# Nanobody recognition of a Methanoculleus Fic-like domain protein

The target is a Methanoculleus protein containing a Fic-like (filamentation induced by cAMP) C-terminal domain; the sequence used may be just one domain of it. The site consists mostly of loops, with a helix contributing too.

Target: MPEGLPAYLPTKLAEAIRNLGQRSPPGQVQQVITELCSIRAYTADELAVLLRRNKKWVFRSYLSPLLRAGILEYTIAKNPRHPMQAYRTKK

Starting nanobody: QVKLQESGGGLVQPGGSLRLSCASSVPISRFFAMGWYRQAPGKQRELVAGILNNGSTKYADSVKGRFTISRDDAKNTVFLQMNSLTTEDTAVYYCNAVETSGDSQSEYWGQGTQVTVSS

Residues are numbered sequentially along each chain, not by an antibody scheme. However plausible, the structures and binding effects described here are computed, not measured.

Initially, binder A33, L47, L52 and K58 gather around target M84, while binder F32, V98 and Q105 meet target I76. Binder S56 and E107 form hydrogen bonds to target E46 and H82, respectively. Each variant is made from, and compared with, the baseline: the best design so far.

## 1. G50->A/L52->I

The paired CDR2 edits G50->A/L52->I bring a large predicted loss. In the baseline, L52 rests on target M84 and G50 grazes it; the variant cannot be placed reliably on the target. An added methyl or a branch nearer the backbone may crowd this region, but the two effects cannot be separated.

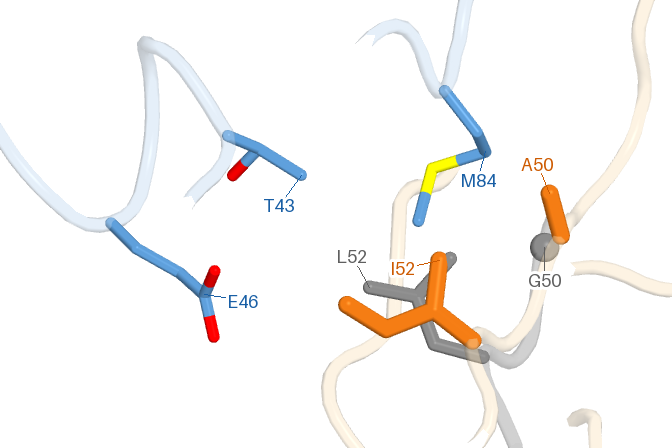
G50->A/L52->I, with old side chains in gray, new ones in orange and target T43, E46 and M84 in blue. Dashes in these pictures mark polar contacts in a single prediction; some don't hold up in repeat predictions, and the text doesn't count them.

## 2. N54->S

With N54->S in CDR2, the modelled interface improves, and this variant becomes the baseline. Asparagine only brushes target R40 and E46, whereas serine settles against R40, and binder F32 gains contact with target A41. The shorter polar side chain may allow a closer fit.

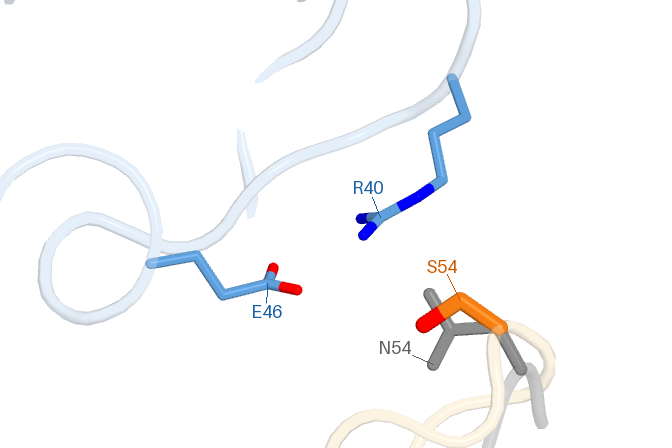
N54->S beside target R40 and E46.

## 3. S56->N

The modelled interface deteriorates sharply with S56->N in CDR2. Serine forms a hydrogen bond to target E46; with asparagine, no dependable binding mode emerges. An amide can also donate hydrogen bonds, so the short reach and geometry of the hydroxyl probably matter.

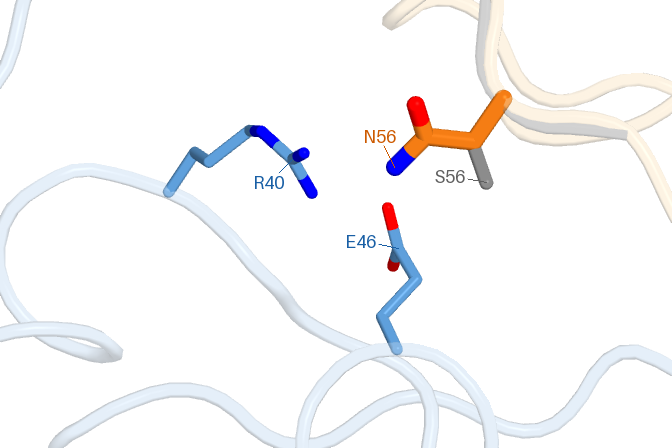
S56->N laid onto the baseline pose, near target R40 and E46.

## 4. V98->I

In CDR3, V98->I gives a predicted loss. Baseline valine lies against target I76, and isoleucine keeps that contact while also reaching target H82. The contacts do not explain the loss, though the extra bulk may strain a snug fit.

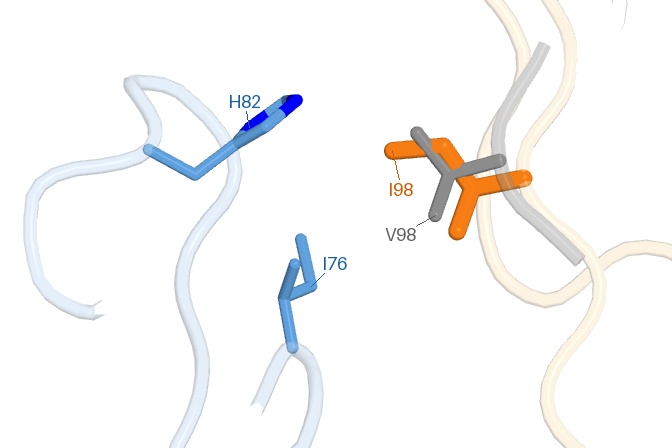
V98->I with target I76 and H82.

## 5. F32->R

A large predicted loss follows F32->R in CDR1. The phenyl ring covers target A41, T75, I76 and A86, while the arginine variant finds no convincing position. This largely nonpolar patch probably offers little compensation for stripping water from a charged group.

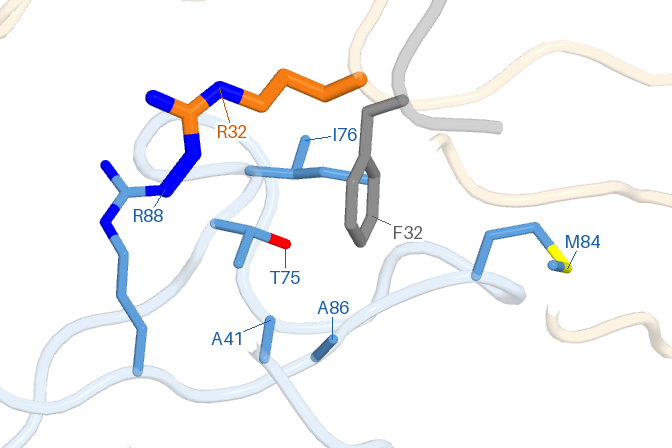
F32->R among target A41, T75, I76, M84, A86 and R88.

## 6. S56->R

S56->R makes the modelled interface deteriorate severely. Arginine could in principle replace serine's hydrogen bond to target E46 with a salt bridge, yet the binder's placement becomes uncertain. Complementary charge is apparently not enough, perhaps because the side chain is too long.

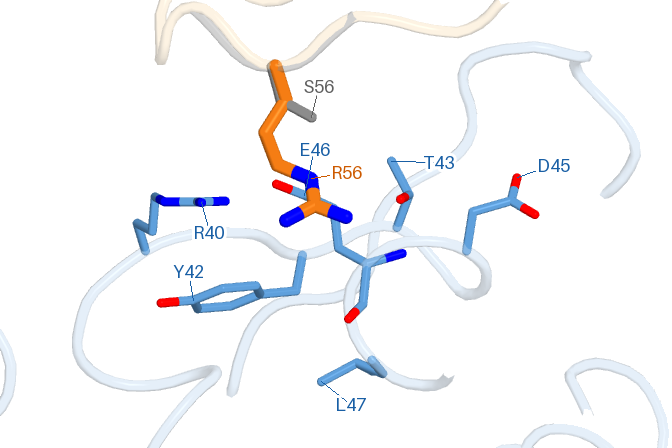
S56->R superimposed on the baseline pose, with target R40, Y42, T43, D45, E46 and L47.

## 7. F32->T/S56->E

Together, F32->T/S56->E produce a heavy predicted loss, and no reliable complex emerges. Threonine offers less surface than phenylalanine to the patch around target I76, and glutamate puts a negative charge where serine bonds to acidic target E46. Either edit, or both, could be responsible.

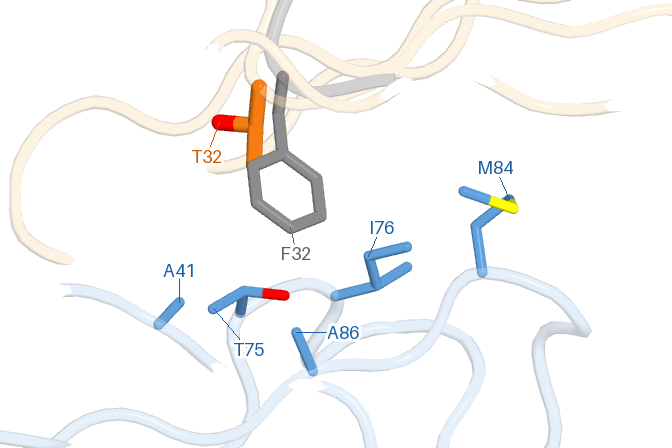
F32->T with target A41, T75, I76, M84 and A86.

## 8. I51->W

The CDR2 edit I51->W leads to a large predicted loss. Both side chains merely skim target M84, so direct contacts leave the result unexplained. This position commonly faces a nanobody's core, where a bulky indole might distort the loop.

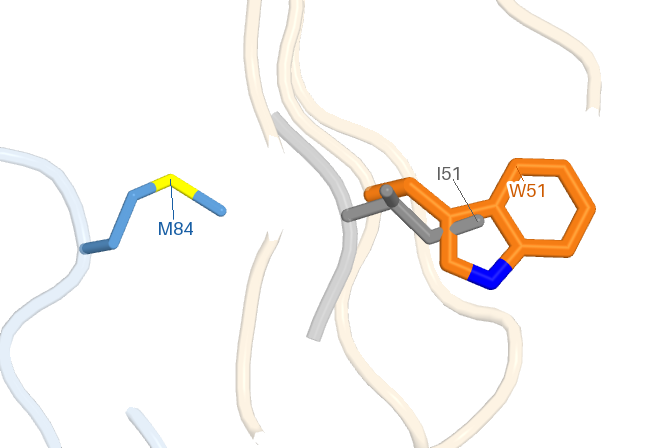
I51->W near target M84.

## 9. A33->S/S54->N

With A33->S/S54->N, the modelled interface deteriorates. Binder residues 33 and 54 still meet target M84 and R40, respectively, but binder F32 parts from target A41, and binder T100 from target T75. Restoring asparagine undoes the favorable edit of variant 2 and probably contributes; the effect of a hydroxyl at 33 is unresolved.

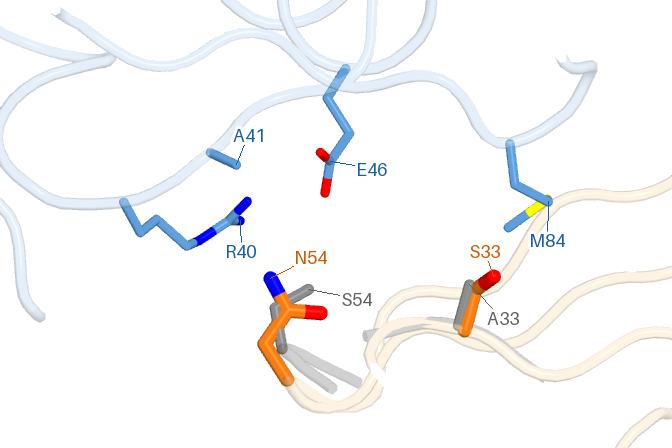
A33->S/S54->N with target R40, A41, E46 and M84.

## 10. F32->G/V98->M

The predicted loss for F32->G/V98->M is large. Both baseline side chains press on target I76, and the variant has no trustworthy docking arrangement. Glycine removes the aromatic ring, while methionine replaces a compact branch with a flexible chain. Both could disrupt nonpolar packing, but neither is tested alone.

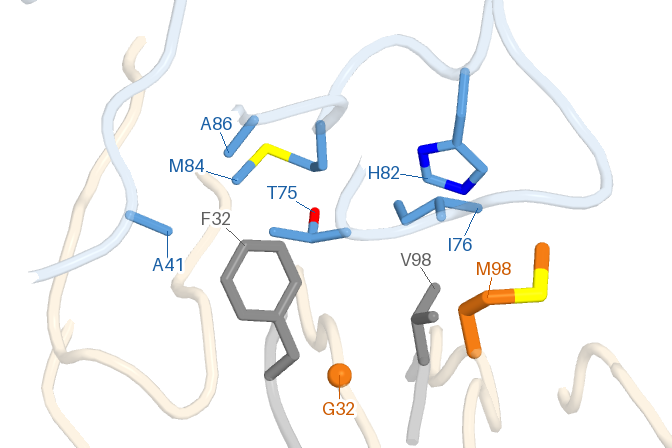
F32->G/V98->M amid target A41, T75, I76, H82, M84 and A86.

## 11. Q105->W

The modelled interface deteriorates with Q105->W in CDR3. Glutamine lies along target I76 and K78 and forms hydrogen bonds to the backbone of A77 and K78. Tryptophan keeps the A77 bond and spreads over target I76, A77, N79 and H82, but gives up K78; binder F32 also leaves target A41. The bulky ring may shift the binder, so that broader contact brings no benefit.

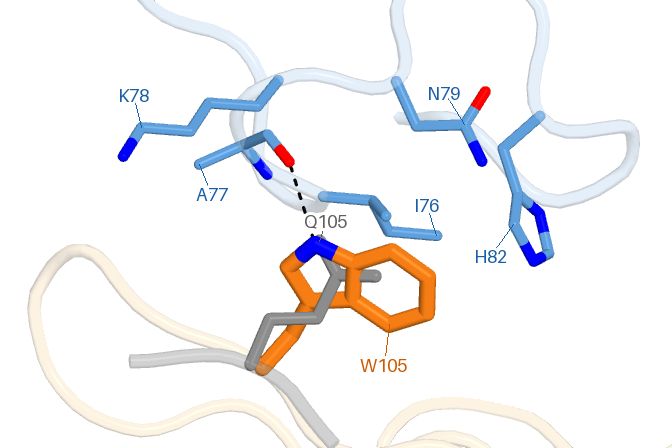
Q105->W against target I76, A77, K78, N79 and H82.

## 12. Q105->V

Q105->V yields neither a clear predicted gain nor a loss, and the baseline keeps glutamine. Valine retains contact with target I76 but forfeits the backbone hydrogen bonds. Binder F32 loses target A41, while the backbone of binder G102 gains a hydrogen bond to target R88. That bond may compensate, or glutamine's bonds may be worth little more than bonds to water.

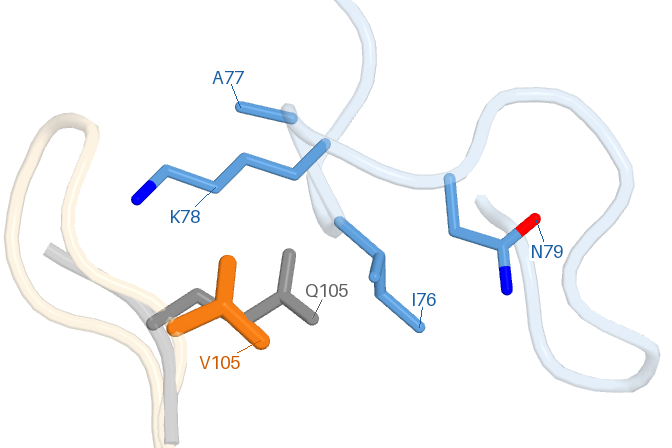
Q105->V alongside target I76, A77, K78 and N79.

## 13. S54->G

A predicted loss accompanies S54->G. Serine leans on target R40, whereas glycine makes no persistent contact and may loosen the loop. Since asparagine also fares worse than serine, the position seems to suit a small side chain better than a larger one or none.

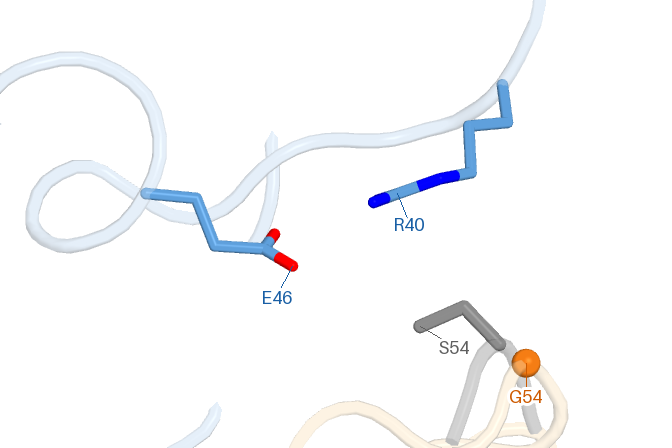
S54->G near target R40 and E46.

## 14. L52->Y

L52->Y delivers a predicted gain and joins S54 in the baseline. Like leucine, tyrosine rests on target M84, but it also reaches target T43 and forms a hydrogen bond to the M84 backbone. Elsewhere, binder Y37 meets target P83, and binder K58 no longer lies against M84. A broad ring bearing a polar group appears to suit this mix of nonpolar surface and accessible backbone.

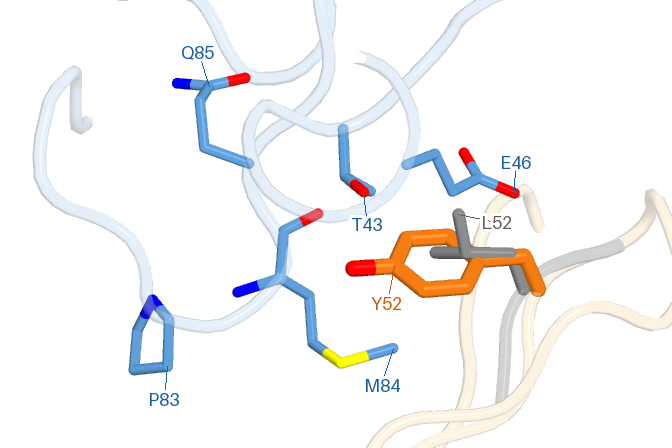
L52->Y with target T43, E46, P83, M84 and Q85.

## 15. Y52->T

With Y52->T, the modelled interface deteriorates greatly. Threonine loses tyrosine's backbone hydrogen bond and only grazes target T43, E46 and M84. Binder L47 also loses M84, although binder S56 and K58 settle against target E46 and M84, respectively. A hydroxyl evidently does not suffice without the ring's reach and surface.

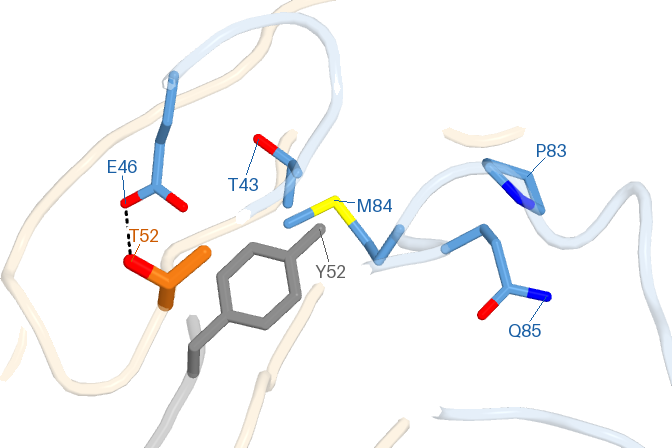
Y52->T facing target T43, E46, P83, M84 and Q85.

## 16. Y52->W/Q105->E

Y52->W/Q105->E improves the modelled interface, and both edits are kept. Tryptophan preserves tyrosine's contacts with target T43 and M84, including the backbone hydrogen bond, and glutamate preserves glutamine's with target I76, A77 and K78. Binder Y37 loses target P83, while binder K58 is no longer near the like charge of target K55. The larger ring, an acid near K78 or reduced repulsion could each help, but neither edit can be credited alone.

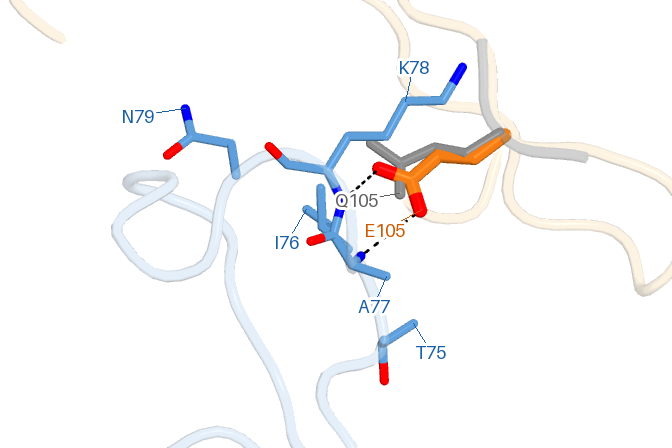
Q105->E beside target T75, I76, A77, K78 and N79.

## The resulting design

Variant 16 is the best overall. It carries L52->W/N54->S/Q105->E and shows a large predicted gain over the start, with a confidently modelled interface.

Final nanobody: QVKLQESGGGLVQPGGSLRLSCASSVPISRFFAMGWYRQAPGKQRELVAGIWNSGSTKYADSVKGRFTISRDDAKNTVFLQMNSLTTEDTAVYYCNAVETSGDSESEYWGQGTQVTVSS

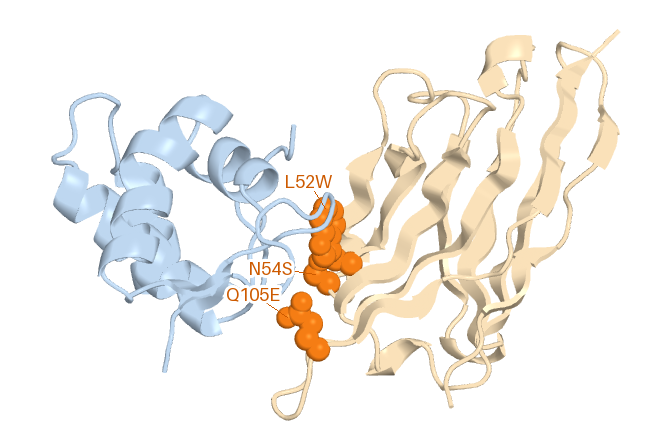
The whole final complex, with the target pale blue, the binder pale orange and side chains that differ from the start as orange spheres.

## What the target wants from a binder

The predictions favor covering two nonpolar centers. At target M84, binder A33 and L47 flank position 52, best filled by an aromatic residue that can donate a hydrogen bond. At target I76, the favored pairing is phenylalanine at binder position 32 and compact valine at 98, with binder T100 on neighboring target T75.

Around these centers, the predictions prefer serine at binder positions 54 and 56, facing target R40 and E46. Binder position 105 is more tolerant: glutamine or glutamate engages the target's loop backbone, and valine does about as well as glutamine. Binder K58 and E107 supply hydrogen bonds to the target's P83 backbone and H82, though neither is varied.

The models argue against longer side chains at binder position 56, arginine at 32, threonine at 52, glycine at 54, isoleucine at 98, and tryptophan at 51 or 105. Shrinking F32 also looks risky, although it is tried only alongside other edits. Added bulk is favored at 52, where it extends packing and supplies a hydrogen bond; extra contact alone does not ensure a predicted gain.